# Fitting a minibinder to a helical face of QueG

How does a small protein grip a surface where greasy and polar groups sit side by side? This site on the epoxyqueuosine reductase QueG from Dehalobacter is built from helices that mix alanines, leucines and aromatic rings with asparagines and charged residues. Covering a nonpolar patch generally pays, but covering a polar group strips away its water, a cost that the binder has to make up.

The target sequence, which may be a single domain of the enzyme: MYNYIKDRKYFQRNAAIALGNLGESSAIPDLGIAMDDPEELVRSYAAWALGKIGGNAAKRILEKNHQKQTSEAVQKEIDSALEKMK

The starting binder, 67 residues long: SEAARRILAYVESGAGRAALEKEQIKLIEEVYRENPGLSFSELVAKAEELWKERYRELEELRREALQ

Predicted starting complex, target first:
Amino acid sequence: MYNYIKDRKYFQRNAAIALGNLGESSAIPDLGIAMDDPEELVRSYAAWALGKIGGNAAKRILEKNHQKQTSEAVQKEIDSALEKMK
Amino acid sequence: SEAARRILAYVESGAGRAALEKEQIKLIEEVYRENPGLSFSELVAKAEELWKERYRELEELRREALQ
Repeated sequence: MYNYIKDRKYFQRNAAIALGNLGESSAIPDLGIAMDDPEELVRSYAAWALGKIGGNAAKRILEKNHQKQTSEAVQKEIDSALEKMK
Repeated sequence: SEAARRILAYVESGAGRAALEKEQIKLIEEVYRENPGLSFSELVAKAEELWKERYRELEELRREALQ
């Protein structure tokens, strides 16, 4: 069976990708909530999506979450997203 | 049937998996575009439900190919 079909974290990852592609600022608050997801994969792609959407609200969420992340991969993605917004 | 087996072999290949992910992402984009007020959790749940219908079709092809 197709794991990427059955495993919710990959579906959540693809939802973050979709929101980033759309660029809709209306998604920013919920992507901020996704930055607290227990799955590192989801947090990384939420950070990517926030960076892609851009704007002051997305930047504030990324800065707030940068200081509390314990995952090096997520911190790296937050750093990349913040750099892209400069 | 051979056609069904070829479809399943493709969707389980690296290229086929990438194509299915693109289709899934497009589905999620459509759902949000039509419902821009959905929360992340609501978007995932709604899109997952719609994708399961498509997944059900793949299961039919798989069963057909094994006959």

The binder has three helices. Helix 2 runs along the target from F11 to A27, helix 3 reaches both the target's N-terminal residues and the region around its A15 and L19, and helix 1 touches target Y2. All structures and effects here are computed rather than measured, with each outcome resting on how a prediction model rates the interface. Every step mutates the best design so far and is compared with it.

Step 1. Changing E to N at position 29, in helix 2, is predicted to weaken binding. The glutamate lies against target A18 and L22 and forms a hydrogen bond with target N21. Asparagine keeps only the A18 contact, which suggests that it is too short to span this patch. The starting design stays in place.

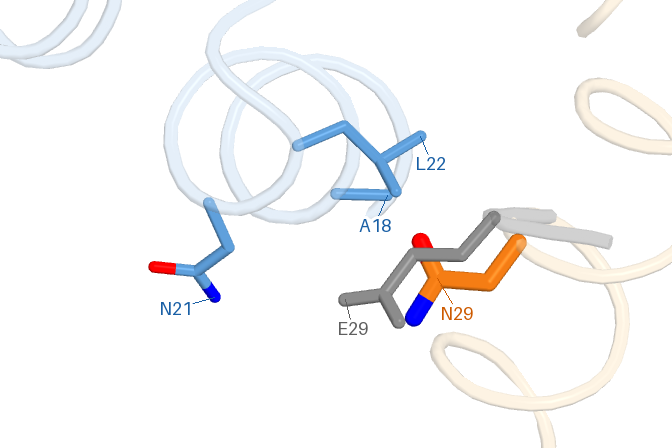
E to N at position 29 beside target A18, N21 and L22, with the old side chain in gray, the new one in orange and target residues in blue. Throughout, dashed lines are the polar contacts of just the one model drawn; the description keeps to bonds found in a majority of the models.

Step 2. Four mutations come together: L to R at position 20, P to V at 36, F to S at 40 and W to E at 51. The variant scores far below the start. Originally, binder F40 nestles among target residues including A15, A16, L19 and L31, W51 covers target I5 and F11, L20 meets target Y4, and P36 grazes target S26. The mutant cannot be placed reliably. Trading so much nonpolar surface for polar groups is a likely cause, though no single mutation can be blamed.

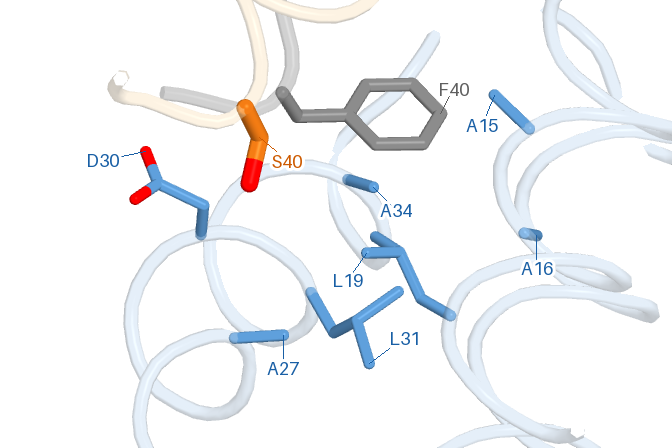
F to S at position 40, overlaid on the earlier design's pose, with target residues including A15, L19 and L31.

Step 3. L to A at position 61, late in helix 3, is computed to be favorable. Neither side chain makes lasting contact with the target. Elsewhere, binder E12 now touches target M1 and binder E21 touches target Y4, so the benefit may come indirectly from a small shift in how the binder sits. A61 is carried forward.

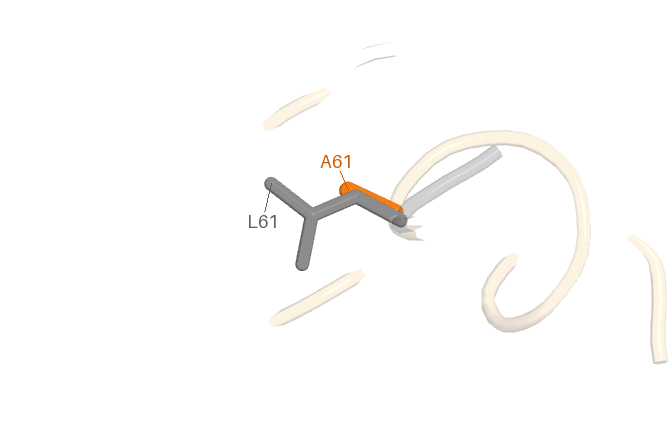
L to A at position 61, with no target residue near enough to draw.

Step 4. The calculation disfavors F to Y at position 40, at the start of helix 3. Tyrosine keeps the ring's contacts with target Q12, A15, A16, L19, D30 and A34, adds target L31, and hydrogen-bonds to the backbone of Q12. The contacts alone do not explain the loss. Perhaps burying a hydroxyl in this largely nonpolar pocket costs more than the new bond returns.

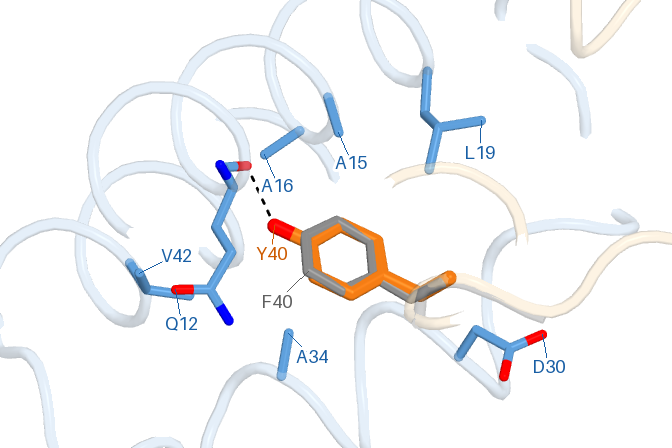
F to Y at position 40 among target residues including Q12, A15, L19 and D30.

Step 5. Y to V at position 32, S to K at 39, A to M at 47 and E to D at 48 are together expected to hurt badly. Before the change, binder Y32 rests on target L19, L22 and E24 and hydrogen-bonds to target S26, while binder E48 forms a salt bridge with target R8. Binder S39 and A47 make only glancing contacts. No dependable arrangement emerges afterward, plausibly because the shorter side chains at 32 and 48 cannot reach their partners.

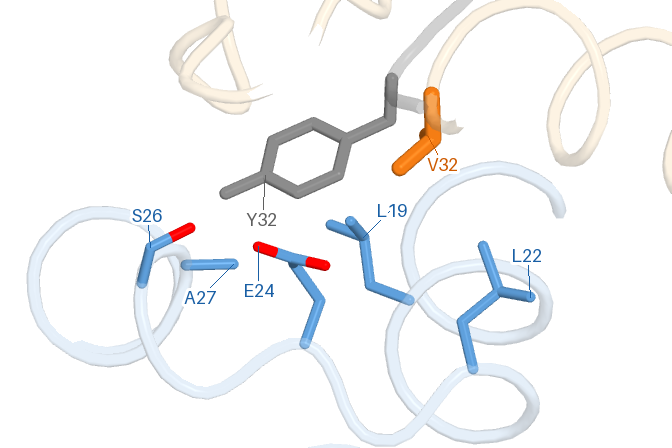
Y to V at position 32, shown with target L19, L22, E24, S26 and A27.

Step 6. This step combines I to L at position 25, R to E at 33, F to L at 40 and R to M at 62, and it scores below the best design so far. Binder L40 reaches only target A15, leaving most of the pocket untouched. Binder L25 loses target A18 and M62 loses target Y2, while E33 still leans on target L22. The bond from binder E29 to target N21 also disappears, as does packing on target Y4. Any of these losses could contribute.

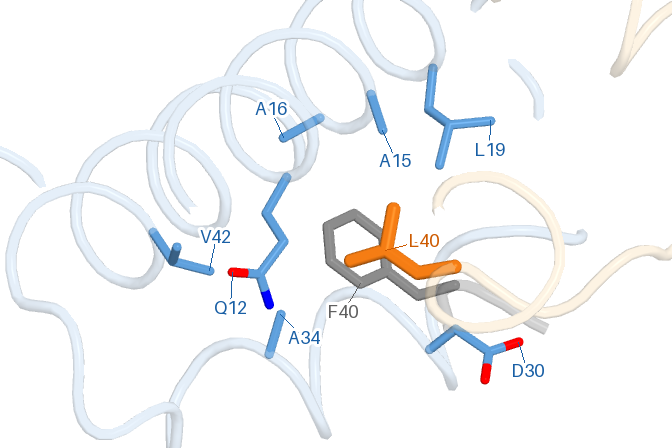
F to L at position 40, with target residues including A15, A16, L19 and A34.

Step 7. E to K at position 21, I to L at 25, I to V at 28 and A to M at 47 are computed to be strongly unfavorable as a set. Binder K21 puts a positive charge beside target R13, where there was a salt bridge. Binder L25 gives up target A18, and V28 gives up target F11, although M47 now presses on that ring. Binder E29 also loses target N21 and L22. Charge repulsion and a looser helix 2 may both matter.

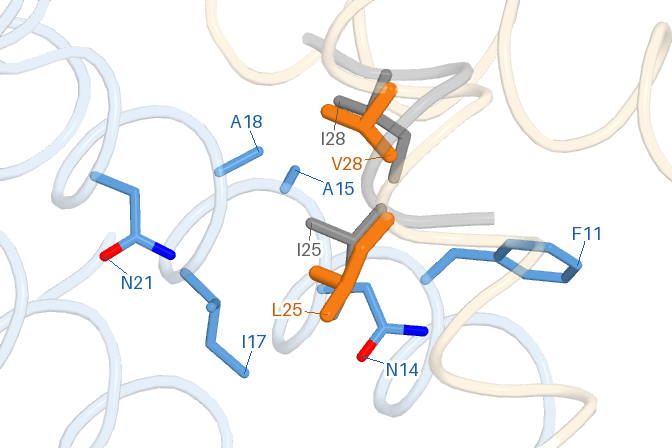
I to V at position 28 and I to L at position 25, facing target residues including F11, N14, I17 and A18.

Step 8. A to L at position 3, S to N at 13, K to E at 22 and E to K at 64 are jointly predicted to strengthen binding. None of these positions holds a steady contact with the target before or after, and some packing on target M1, Y2 and Y4 is actually lost. The contacts offer no explanation, though an effect on the binder's own fold is possible. All four mutations join A61 in the best design so far.

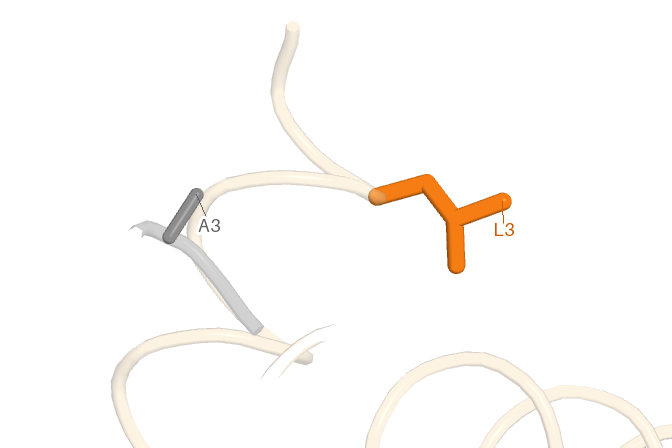
A to L at position 3, with the old binder overlaid on the new pose and no target residue within drawing range.

Step 9. With E to V at position 21, predicted binding is essentially unchanged. The salt bridge to target R13 goes, and valine settles against target Y4 instead. Either the new packing offsets the loss, or the charge pair contributes little, as is common when water competes for it. The design keeps E21.

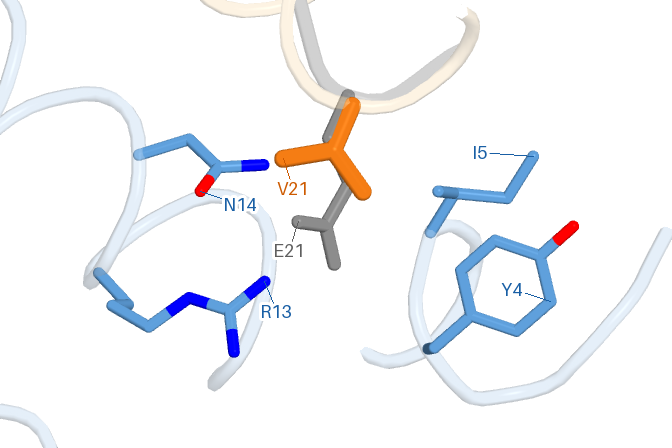
E to V at position 21 near target Y4, I5, R13 and N14.

Step 10. R to E at position 56, in helix 3, is expected to help. Neither residue engages the target consistently, so direct contacts do not account for the gain. Reversing the charge might alter longer-range electrostatics or interactions within the binder. E56 is carried forward.

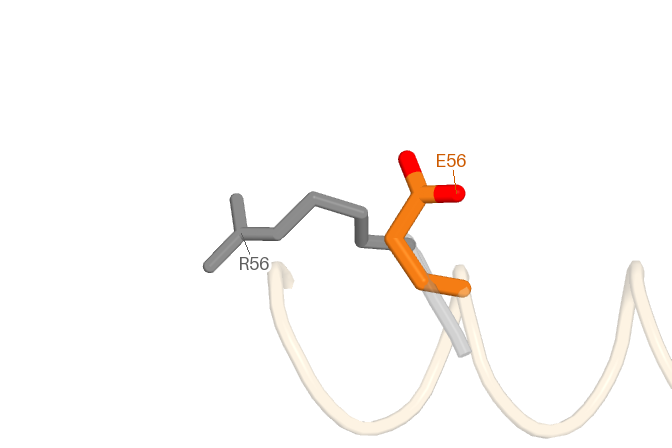
R to E at position 56, with no target residue close enough to appear.

Step 11. F to E at position 40 is predicted to weaken binding sharply. Of the whole pocket that the ring occupies, glutamate touches only target D30, another acid. Lost hydrophobic packing and an unwelcome negative charge probably both count. New contacts from binder E21 to target Y4 and from binder I28 to target F11 do not compensate.

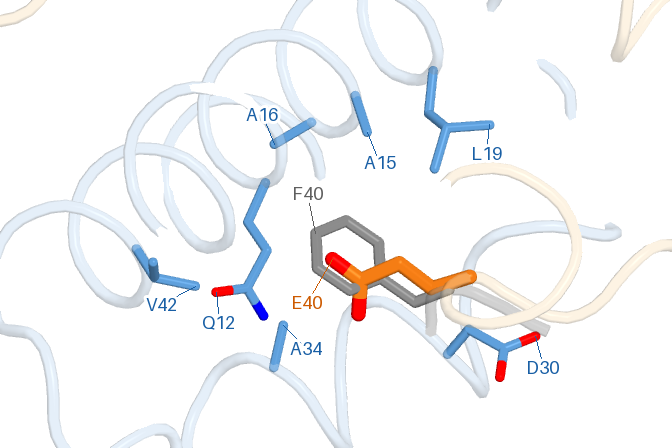
F to E at position 40, with target residues including A15, L19, D30 and A34.

Step 12. Changing E to Y at position 21 scores below the best design so far. Glutamate lies against target I5 and pairs with target R13, whereas tyrosine only brushes target Y10, R13 and N14. Since valine is tolerated here, the trouble seems to be losing the salt bridge without gaining firm packing in return.

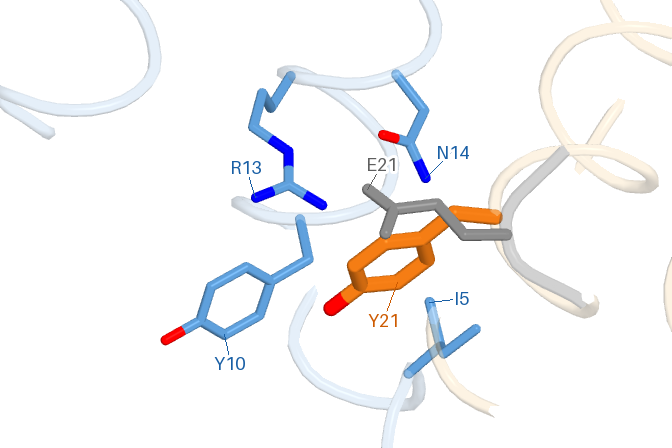
E to Y at position 21 alongside target I5, Y10, R13 and N14.

Step 13. L to F at position 20, in helix 2, is strongly disfavored by the calculation. At this stage the leucine has no persistent target contact, and phenylalanine merely grazes target I5. Such a small difference does not explain so large a drop. The bulkier ring may disturb the packing of the binder's own helices.

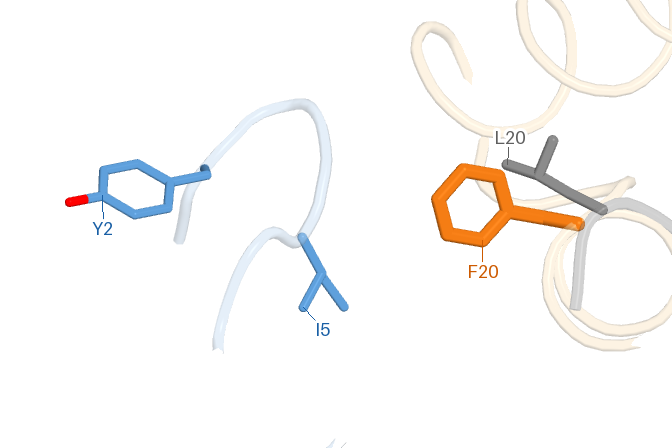
L to F at position 20, shown with target Y2 and I5.

Step 14. Together, Q to E at position 24, E to A at 29, L to E at 38 and E to D at 48 score far below the best design so far. Binder Q24 and E29 ordinarily hydrogen-bond to target N14 and N21, binder E48 pairs with target R8, and binder L38 skims target D30. The variant has no trustworthy bound structure. Disturbing several polar partnerships at once is a reasonable explanation, but their shares cannot be separated.

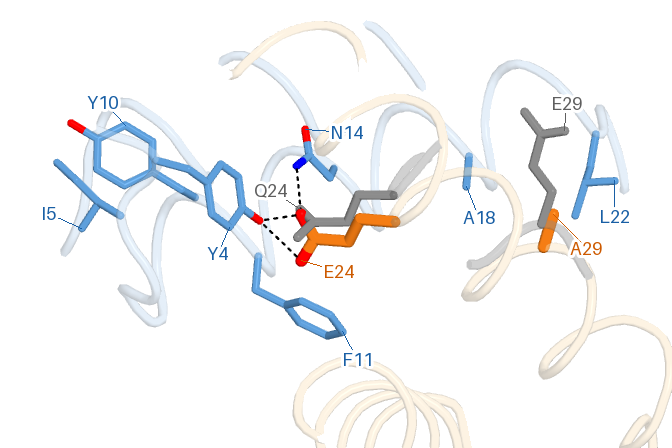
Q to E at position 24 and E to A at position 29, with target residues including F11, N14, A18 and L22.

Step 15. Y to H at position 32, late in helix 2, is expected to hurt a great deal. Histidine still lies on target L19, L22 and E24, but the hydrogen bond to target S26 is gone. This suggests that an aromatic ring alone is not enough, and that tyrosine's size and far-reaching hydroxyl suit the spot.

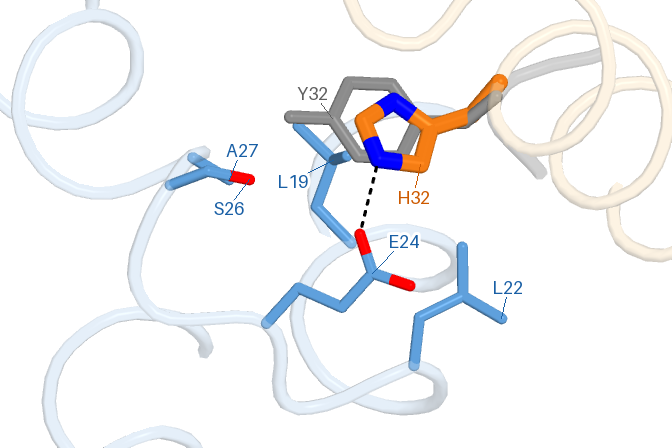
Y to H at position 32 next to target L19, L22, E24, S26 and A27.

Step 16. E to I at position 29 is computed to be highly unfavorable. Isoleucine preserves the packing against target A18 and L22 but cannot hydrogen-bond to target N21. Asparagine loses the same bond in step 1, so the position appears to need both length and a polar tip.

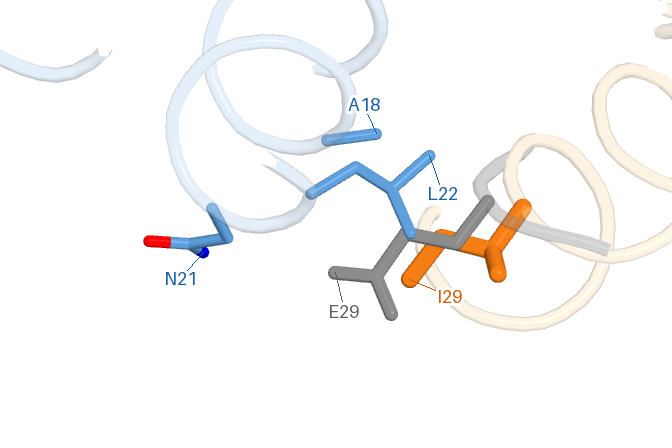
E to I at position 29 beside target A18, N21 and L22.

Step 17. The mutations are Y to F at position 32, F to Q at 40, S to T at 41 and Y to D at 55, and they are predicted to weaken binding greatly. They remove the hydroxyl that bonds to target S26, the ring that sits between target A15 and L31, and the ring that covers target Y2 and N3. Binder S41 only skirts target R8. The resulting complex is too uncertain to interpret, so the damage cannot be assigned to one change.

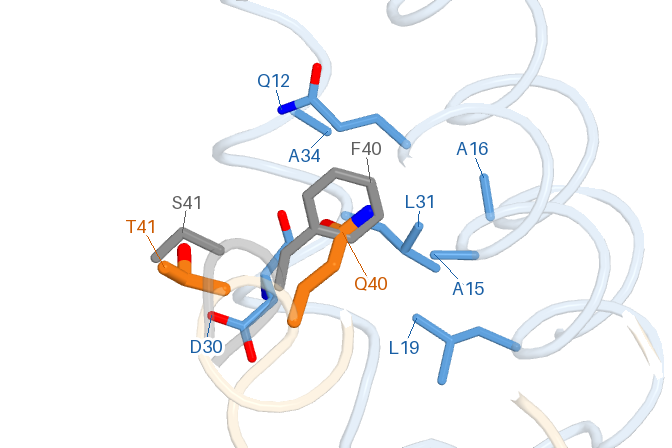
F to Q at position 40 and S to T at position 41, with target residues including Q12, A15, L19 and L31.

Step 18. L to F at position 38 scores about level with the best design so far. This residue sits in the loop between helices 2 and 3, and either side chain makes only light contact with target D30. The ring apparently finds nothing more to grip, and L38 stays.

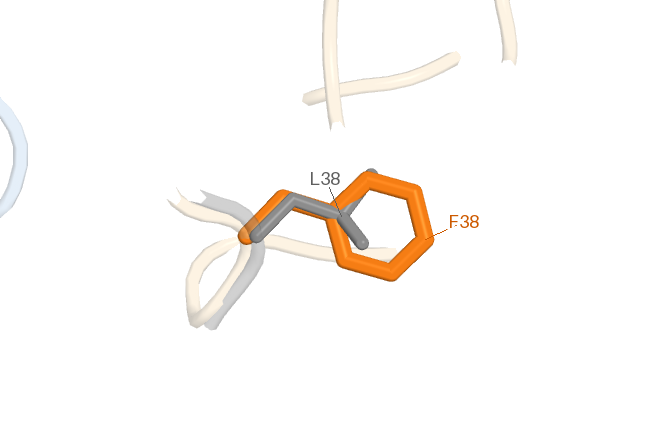
L to F at position 38, with no target residue drawn.

Step 19. Y to R at position 55, in helix 3, is disfavored by the calculation. Tyrosine rests against target Y2 and N3, while arginine finds no stable partner. Binder I28 picks up target F11, but that does not seem to make up for the missing ring.

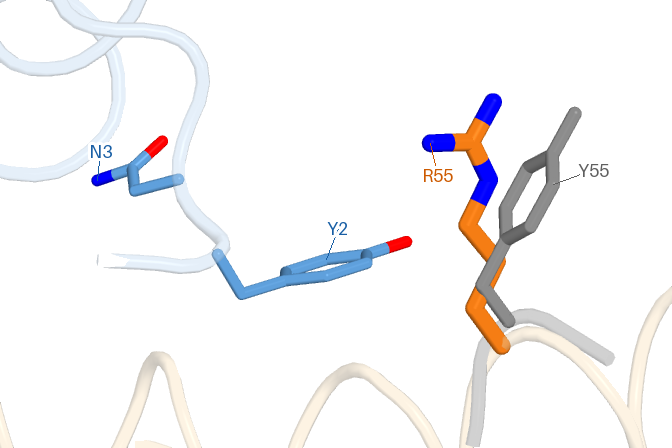
Y to R at position 55 near target Y2 and N3.

The best design overall is the one from step 10, which scores far above the start. It carries A to L at position 3, S to N at 13, K to E at 22, R to E at 56, L to A at 61 and E to K at 64. Its interface is predicted with confidence, though whether it really binds is unknown.

The final sequence: SELARRILAYVENGAGRAALEEEQIKLIEEVYRENPGLSFSELVAKAEELWKERYEELEEARRKALQ

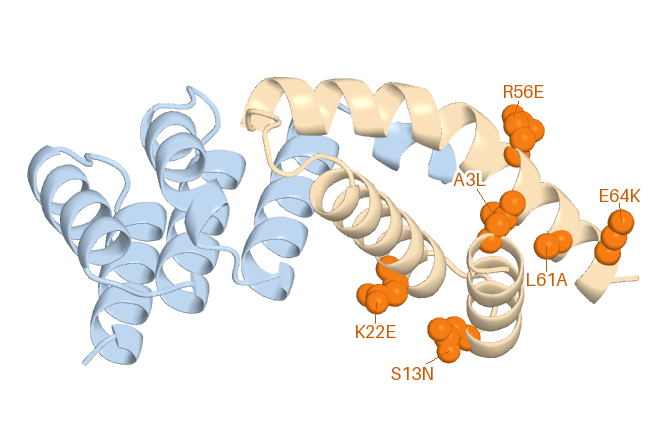
The final complex, with the target in pale blue, the binder in pale orange and side chains that differ from the start as orange spheres.

What does this target want from a binder? The predictions most clearly favor three binder residues. Phenylalanine at 40 fills the pocket lined by target A15, A16, L19, L31 and A34, where an acid or even an added hydroxyl is disfavored. Tyrosine at 32 covers target L19 and L22 while bonding to target S26. Glutamate at 29 lies across target A18 and L22 and reaches target N21. At these last two positions, keeping the packing while dropping the hydrogen bond is computed to be costly.

The predictions also prefer tyrosine to arginine at binder position 55 and leucine to phenylalanine at 20, while position 21 accepts glutamate or valine more readily than tyrosine. Binder Q24, I25, I28, E48 and W51 complete the face around target R8, F11, N14 and A18. They change only in groups, all disfavored, so keeping them is prudent even though their individual worth is uncertain.

Every computed gain comes from positions without steady target contact, for reasons the contacts leave open. The predictions therefore favor preserving the central packing and its hydrogen bonds, avoiding smaller or charged replacements for the buried rings, and exploring the rest of the binder for improvements.